An arginine projecting from a helix marked the binding site on citrate lyase holo-[acyl-carrier protein] synthase from Companilactobacillus. A 92-residue minibinder was modelled against this site.

Target: MVDVFSEGIKQDIVHVLKNRDSRVMEQQMLFRNLNKHQSLVSAKLNIPGPVKNNIYLAEMFSIGLKEFLKGMDIDYQLIRDVATGPEAFVIIEGNASSVKKTAIKFEDNNELGRLFDIDVLISEGDALKPLSRSNFNEPERKCLLCGKPAKVCARSRNHSVEEMQLFINKLINRKLEFSWN

Starting binder: DNWDFDFDIDFDEVVEILAKGGYNGYAAYEDGKGFALKIYLYFDFDELAYLVVVVSRIEDDEDYRVVEVPVDPDDTSDWKELIKDAIEELKQ

Structure prediction before any mutation:
Amino acid sequence: MVDVFSEGIKQDIVHVLKNRDSRVMEQQMLFRNLNKHQSLVSAKLNIPGPVKNNIYLAEMFSIGLKEFLKGMDIDYQLIRDVATGPEAFVIIEGNASSVKKTAIKFEDNNELGRLFDIDVLISEGDALKPLSRSNFNEPERKCLLCGKPAKVCARSRNHSVEEMQLFINKLINRKLEFSWN
Amino acid sequence: DNWDFDFDIDFDEVVEILAKGGYNGYAAYEDGKGFALKIYLYFDFDELAYLVVVVSRIEDDEDYRVVEVPVDPDDTSDWKELIKDAIEELKQ
């Protein structure tokens, strides 16, 4: 059994936000050239604590992303493996609403998908914004541990970062069957 | 160690940018003395929201100071004062 969170360089909020700035720039560059029959997807992990990437998280991201994209018509894919977390930008043939419905199902029902943030980007005026679950009458995301709405669970401070990391560690070990010497 | 920065900030505009921009919104300023200011709305793993105020040196952006302020993302009424207080704190 591997301890996933024992490896990786800890990241602070400033480095996370610098990466967000870079990610937004990439999204804007890709969206500018998007055809009206294409959708832009930005995928990343939502991982508690300061360790945002290592070989285990990167492998889990790769496997989960392939499961999400299965059966989709992909025109372009860029993977960035940065210390603040693995991420992908994908251009898919299809309308944004259809892609977002698939993303919601993946996030809610796929065991690895529960760790993903899959954004389907649209233009609203001059701003680039992700489609929201509320546009589809879908509930807010659920807590990893208890199944209550994540917002309710966080307000109650029901789970520590360590408890969430332990759950994720068990999930990764079960799904990825890390067996090495 | 005191930092002597002075930013000309339109706080009404900052609040509008952050509220309108959602998860990607930030406001940025430079003071002409070698400092840069960035103000973000950030949502953590648990969907809790923070205003994150960062001042850095332009010549070395790894030389920075940061204040994180928890906020209700649906109630911006105190954000201007919170941002002003955070900027003042970063001088110290």

That arginine, target Arg20, hydrogen-bonded to the binder's backbone. The binder's sheet covered Ile13, Val14 and Leu17 of the same target helix, while a binder loop reached toward target Asn46, Ile47, Pro48 and Met164. All structures were computed, and each outcome came from comparing predicted interfaces, with nothing measured.

## Mutant 1: L41W/D61E/Y64F

L41W/D61E/Y64F was predicted to bind far more weakly than the start, which remained the working design. Originally, the backbone of binder Leu41 bonded to target Arg20, Asp61 paired with target Lys18, and Tyr64 hydrogen-bonded to target Asp12. Phenylalanine lacks tyrosine's hydroxyl, but the mutant could not be placed reliably, leaving the cause unresolved.

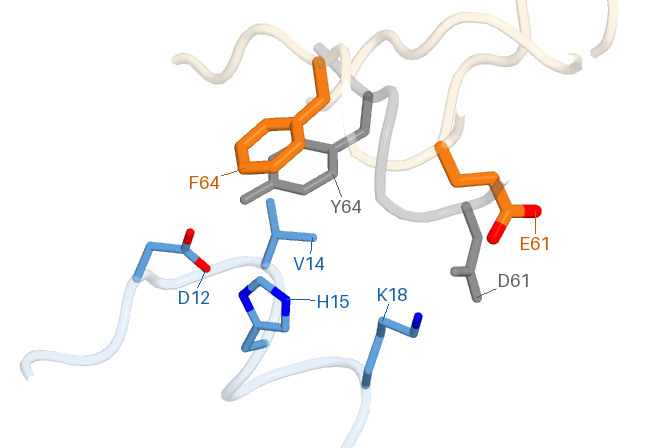
Y64F and D61E are shown near target Asp12, Val14, His15 and Lys18, with old side chains gray, new ones orange and target residues blue. Dashes in these pictures mark polar contacts in a single prediction; the text goes by what most predictions agree on, which may be fewer bonds.

## Mutant 2: V52W

V52W, in the binder's third strand, was predicted to diminish binding sharply. Tryptophan kept valine's contacts with target Ile13 and Leu17 and added Val16. However, binder Tyr42 left target Ile13, and binder Lys38 and Tyr40 lost their polar links to target Asp21, suggesting that the large ring crowded its neighbours.

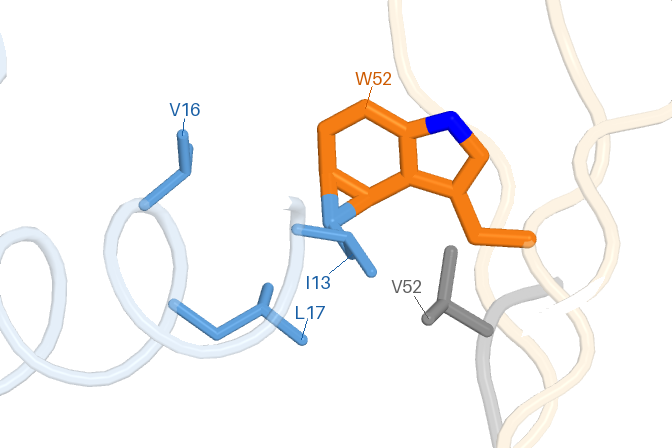
V52W is shown with target Ile13, Val16 and Leu17.

## Mutant 3: Y40F

With Y40F in its second strand, the binder was predicted to bind more tightly and became the working design. Tyrosine had touched target Leu17 and hydrogen-bonded to Asp21; phenylalanine lay against Ile13 and Leu17 in a shifted pose. Binder Asp44 gained bonds to target Gly49 and Lys52, although some backbone bonds to target Arg20 disappeared. Removing the hydroxyl may have freed the ring to settle on the helix's nonpolar face.

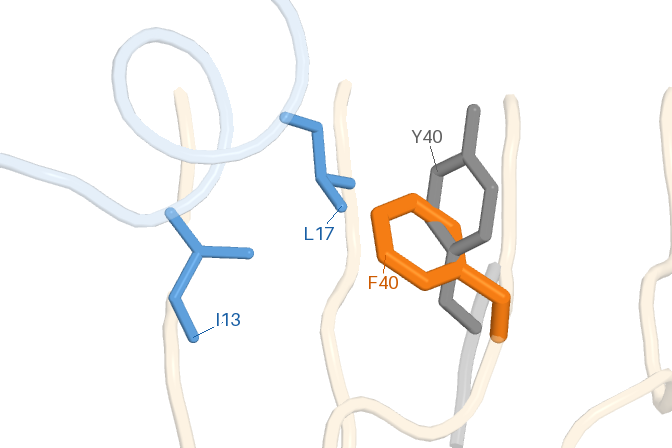
Y40F is shown with target Ile13 and Leu17, the old binder overlaid on the new pose.

## Mutant 4: F45V/Y50T/E62D

Against the Y40F working design, F45V/Y50T/E62D was predicted to bind much more weakly. The binder's loop residue Phe45 had spanned target Asn46, Ile47, Pro48 and Met164, whereas valine reached only Asn46. Binder Thr50 still met target Ile13, and Asp62 still paired with target Lys18, making the lost ring the likeliest cause.

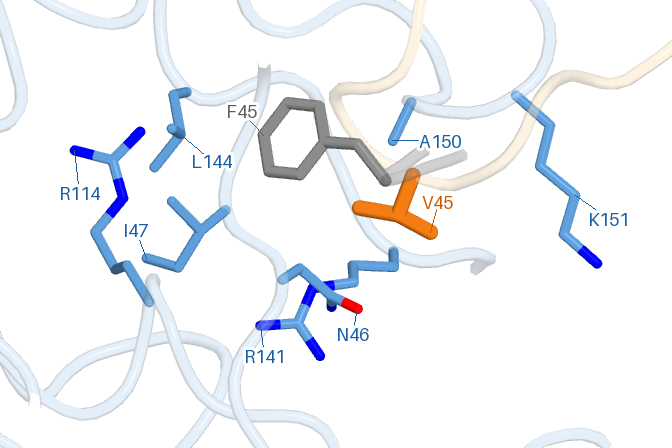
F45V is shown with nearby target residues, including Asn46, Ile47 and Leu144.

## Mutant 5: F45R/L48A/E68V

Together, F45R/L48A/E68V were predicted to diminish binding greatly. Binder Arg45 gave up most of phenylalanine's packing and, despite bonding to the backbone of target Phe116, brought positive charge near target Arg141. Binder Ala48 lost leucine's reach to target Arg157 and Met164, and Val68 only grazed target Ile13. Repulsion and poorer packing may both have contributed.

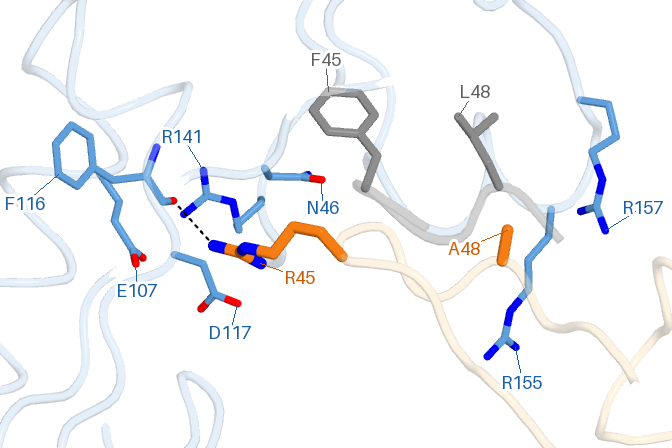
F45R and L48A appear among target Asn46, Phe116, Arg141 and Arg157.

## Mutant 6: Y42V/L48D/P73Y

Y42V/L48D/P73Y was predicted to bind far more weakly, and no dependable arrangement emerged. Binder Tyr42 had covered target Ile13, Val16 and Leu17; Leu48 had met target Ala154, Arg157 and Met164; and Pro73 had rested on target Arg155. Shrinking the tyrosine and replacing leucine with a charge plausibly disrupted both patches.

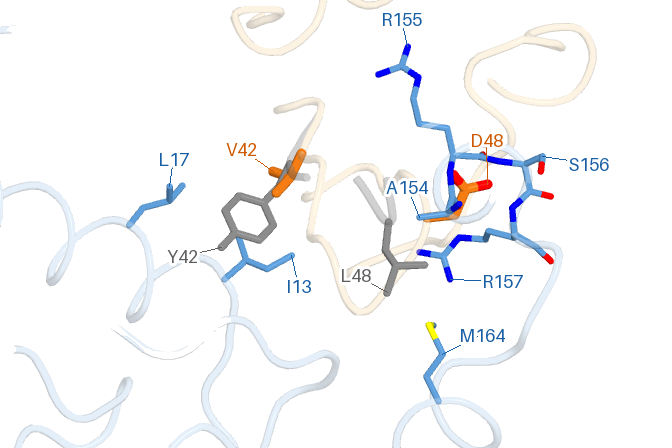
L48D and Y42V are overlaid on the earlier pose, near target Ile13, Leu17, Ala154 and Met164.

## Mutant 7: Y42N/E68N/P73Y

The combination Y42N/E68N/P73Y was predicted to diminish binding severely. Its placement was too uncertain to assign new contacts. Small, polar asparagine probably replaced binder Tyr42 poorly on the hydrophobic helix, but binder Glu68, which had bonded to the backbone of target Ile13, changed too, as did Pro73.

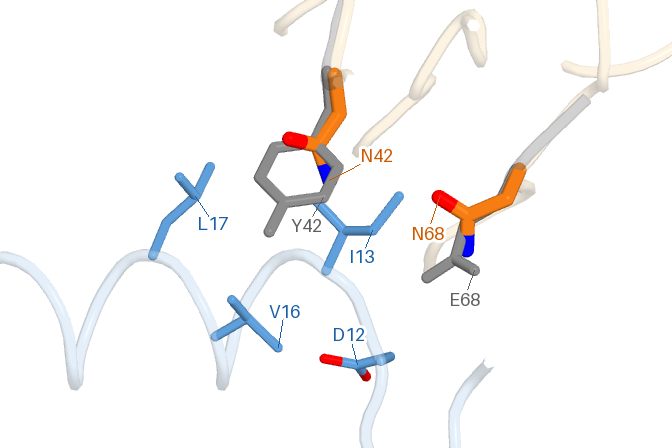
Y42N and E68N are superimposed on the earlier pose beside target Asp12, Ile13, Val16 and Leu17.

## Mutant 8: V14A/Y26K/D46F

V14A/Y26K/D46F was predicted to boost binding, and these substitutions joined Y40F in the working design. In the binder's loop, Asp46 had made polar contacts with target Asn46 and Arg114; Phe46 instead nestled against target Ala154, Val161 and Met164, a nonpolar surface suited to a ring. On the first strand, Lys26 formed a salt bridge with target Asp21, where tyrosine had made no lasting contact.

The pose shifted, restoring backbone bonds to target Arg20. Binder position 14, in a helix, stayed clear of the target. Phe46 and Lys26 were thus the likely contributors, though neither was introduced alone.

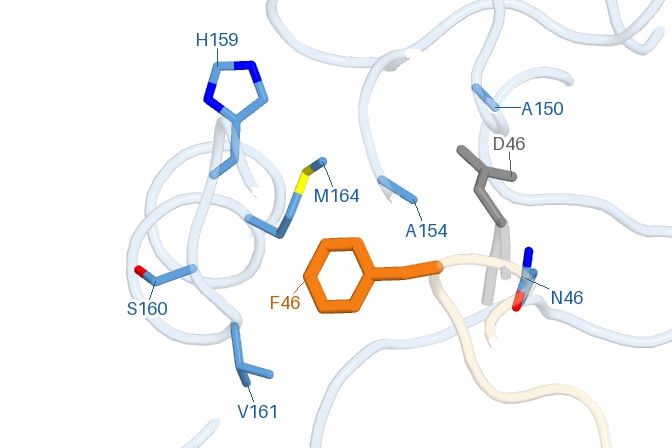
D46F is shown with target Asn46, Ala154, Val161 and Met164.

## Mutant 9: K38H/E68W/D74E

Adding K38H/E68W/D74E to the new working design was predicted to diminish binding. Binder Trp68, on the fourth strand, reached only target Ile13, as glutamate had. Binder positions 38 and 74 lost faint contacts with target Asp21 and Arg155, respectively, and Glu62 stopped leaning on target His15. These small changes identified no clear cause.

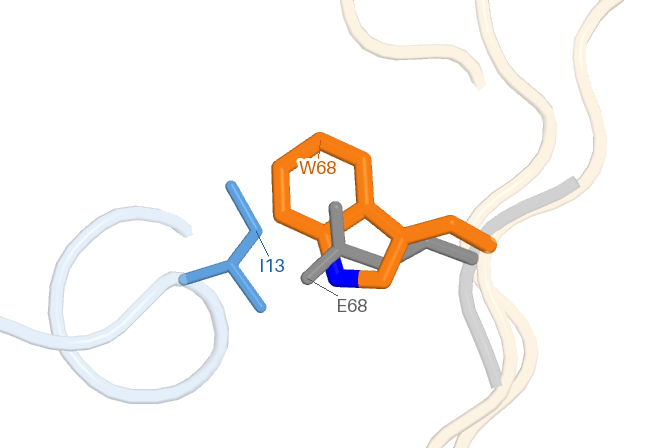
E68W is shown beside target Ile13.

## Mutant 10: K26N/V52Q/E62Y

The K26N/V52Q/E62Y mutant was predicted to bind much more weakly. Neutral residues at binder positions 26 and 62 removed the salt bridges to target Asp21 and Lys18. Polar Gln52 scarcely met target Ile13, where valine had covered both Ile13 and Leu17. The binder moved and its Tyr42 left those residues, so charge pairing and packing probably both suffered.

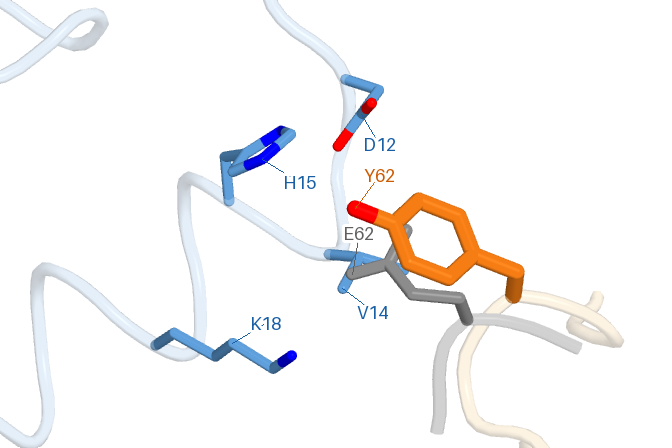
E62Y appears with target Asp12, Val14, His15 and Lys18.

## Mutant 11: E47Y/D61W/Y64M

E47Y/D61W/Y64M was predicted to bind more weakly. Binder Trp61 lay against target Lys18 without aspartate's salt bridge, and Met64 kept target Val14 but lost tyrosine's hydrogen bond to Asp12. Binder Tyr47 touched target Ala150 as well as Lys151, apparently too little to offset the polar losses.

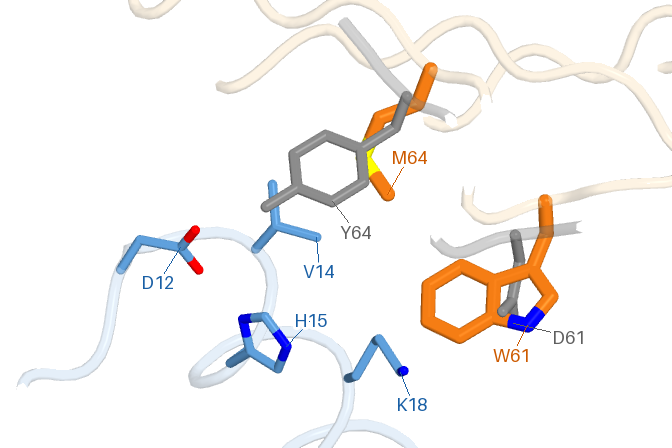
Y64M and D61W are shown with target Asp12, Val14, His15 and Lys18.

## Mutant 12: Y23F/E47L/L48V

Y23F/E47L/L48V left predicted binding about the same and was not kept. Binder residue 23 bonded to target Arg20 through its backbone, which phenylalanine preserved. On the third strand, Leu47 loosened its contact with target Lys151, and Val48 gave up contacts that were already marginal in this pose.

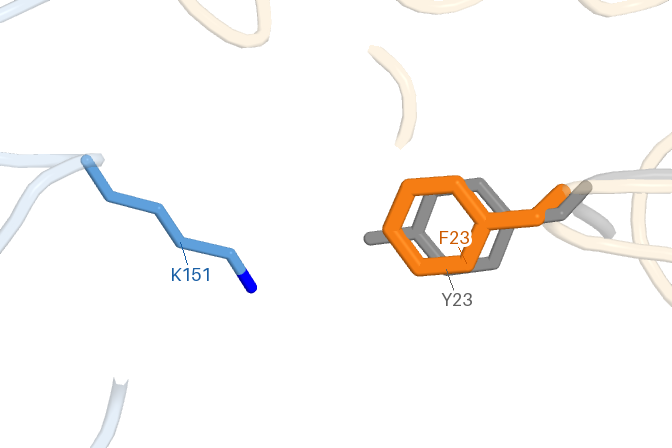
Y23F is shown in a view that includes target Lys151.

## Mutant 13: F45M

F45M was predicted to bind about as tightly as the working design, which retained Phe45. Methionine still touched target Asn46, Ile47 and Pro48, though not Met164. A long, uncharged side chain seemed able to stand in for the ring, preserving packing that valine and arginine had lost.

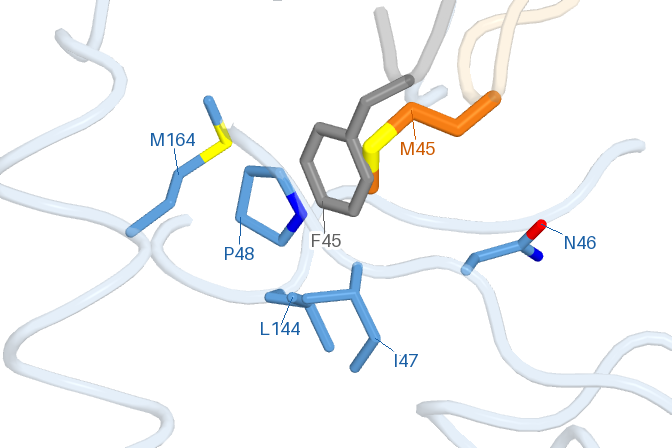
F45M appears with target Asn46, Ile47, Pro48, Leu144 and Met164.

## Mutant 14: E68Q

Predicted binding was essentially unchanged by E68Q, so glutamate stayed. Glutamine touched target Ile13 more lightly, and other contacts held. The charge at binder position 68 appeared to matter little.

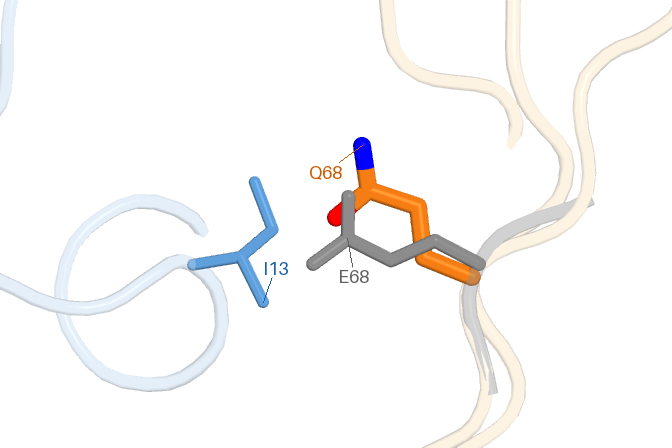
E68Q is shown next to target Ile13.

## Mutant 15: Y42E

Y42E alone was predicted to diminish binding greatly. This second-strand position traded tyrosine's packing against target Ile13 and Leu17 for a salt bridge to Arg20. The pose shifted, drawing binder Phe46 away from target Ala154 and Val161. The new charge pair apparently could not replace the hydrophobic cover.

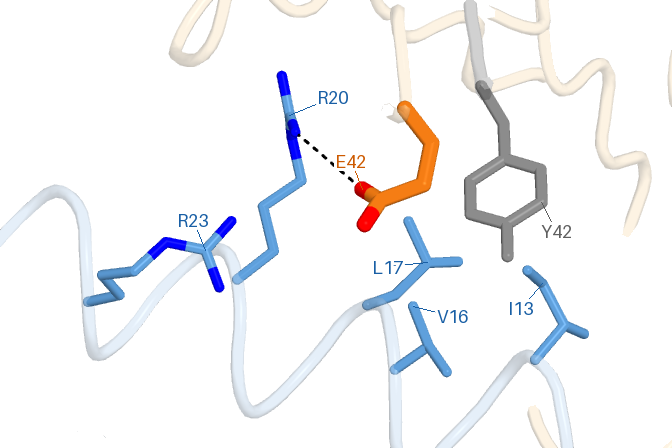
Y42E is shown with target Ile13, Val16, Leu17, Arg20 and Arg23.

## Mutant 16: Y42M/F46L/D61E

Carrying Y42M/F46L/D61E, the binder was predicted to bind far more weakly. Met42 retained contact with target Ile13 and Leu17, but Leu46 kept only target Ala154, losing Val161 and Met164. Binder Glu61 lost aspartate's salt bridge to target Lys18 despite having the same charge. Size and reach probably mattered, though the individual effects could not be separated.

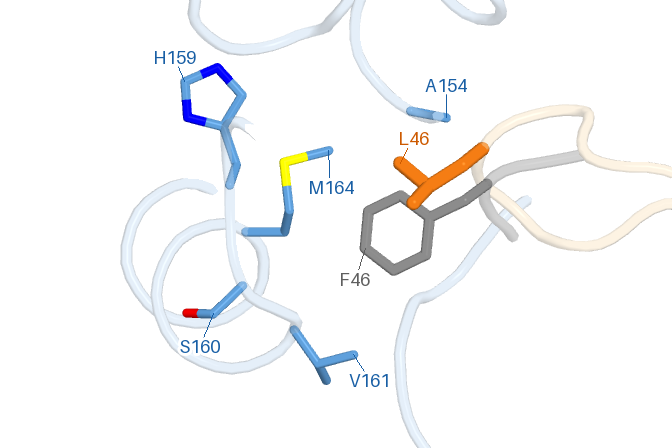
F46L appears with target Ala154, His159, Ser160, Val161 and Met164.

## The resulting design

The best design was mutant 8, carrying V14A/Y26K/Y40F/D46F, and it was predicted to bind far more tightly than the start.

Final binder: DNWDFDFDIDFDEAVEILAKGGYNGKAAYEDGKGFALKIFLYFDFFELAYLVVVVSRIEDDEDYRVVEVPVDPDDTSDWKELIKDAIEELKQ

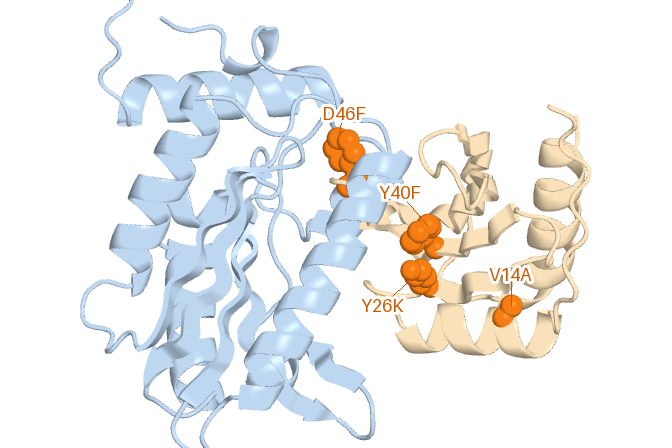
The final complex is shown with the target pale blue, the binder pale orange and side chains that differ from the start as orange spheres.

## What the target wanted

The predictions favored close hydrophobic cover of target Ile13 and Leu17, supplied by binder Phe40, Tyr42 and a compact Val52. In the binder's loop, they favored phenylalanine or methionine at 45, against target Ile47 and Pro48, and probably phenylalanine at 46, against target Ala154, Val161 and Met164.

Around these patches, the preferred design offered backbone bonds to target Arg20, Lys26 opposite target Asp21, Asp61 and Glu62 opposite target Lys18, and Tyr64 bonded to target Asp12. Support for those side chains came only from combined substitutions. Binder positions 23, 47, 48 and 68 tolerated some change.

The predictions most clearly disfavored a negative charge at binder position 42 and a bulky ring at 52. They also went against combinations that shrank residues 42, 45 or 46, placed arginine at 45, or removed the salt bridges to the target helix.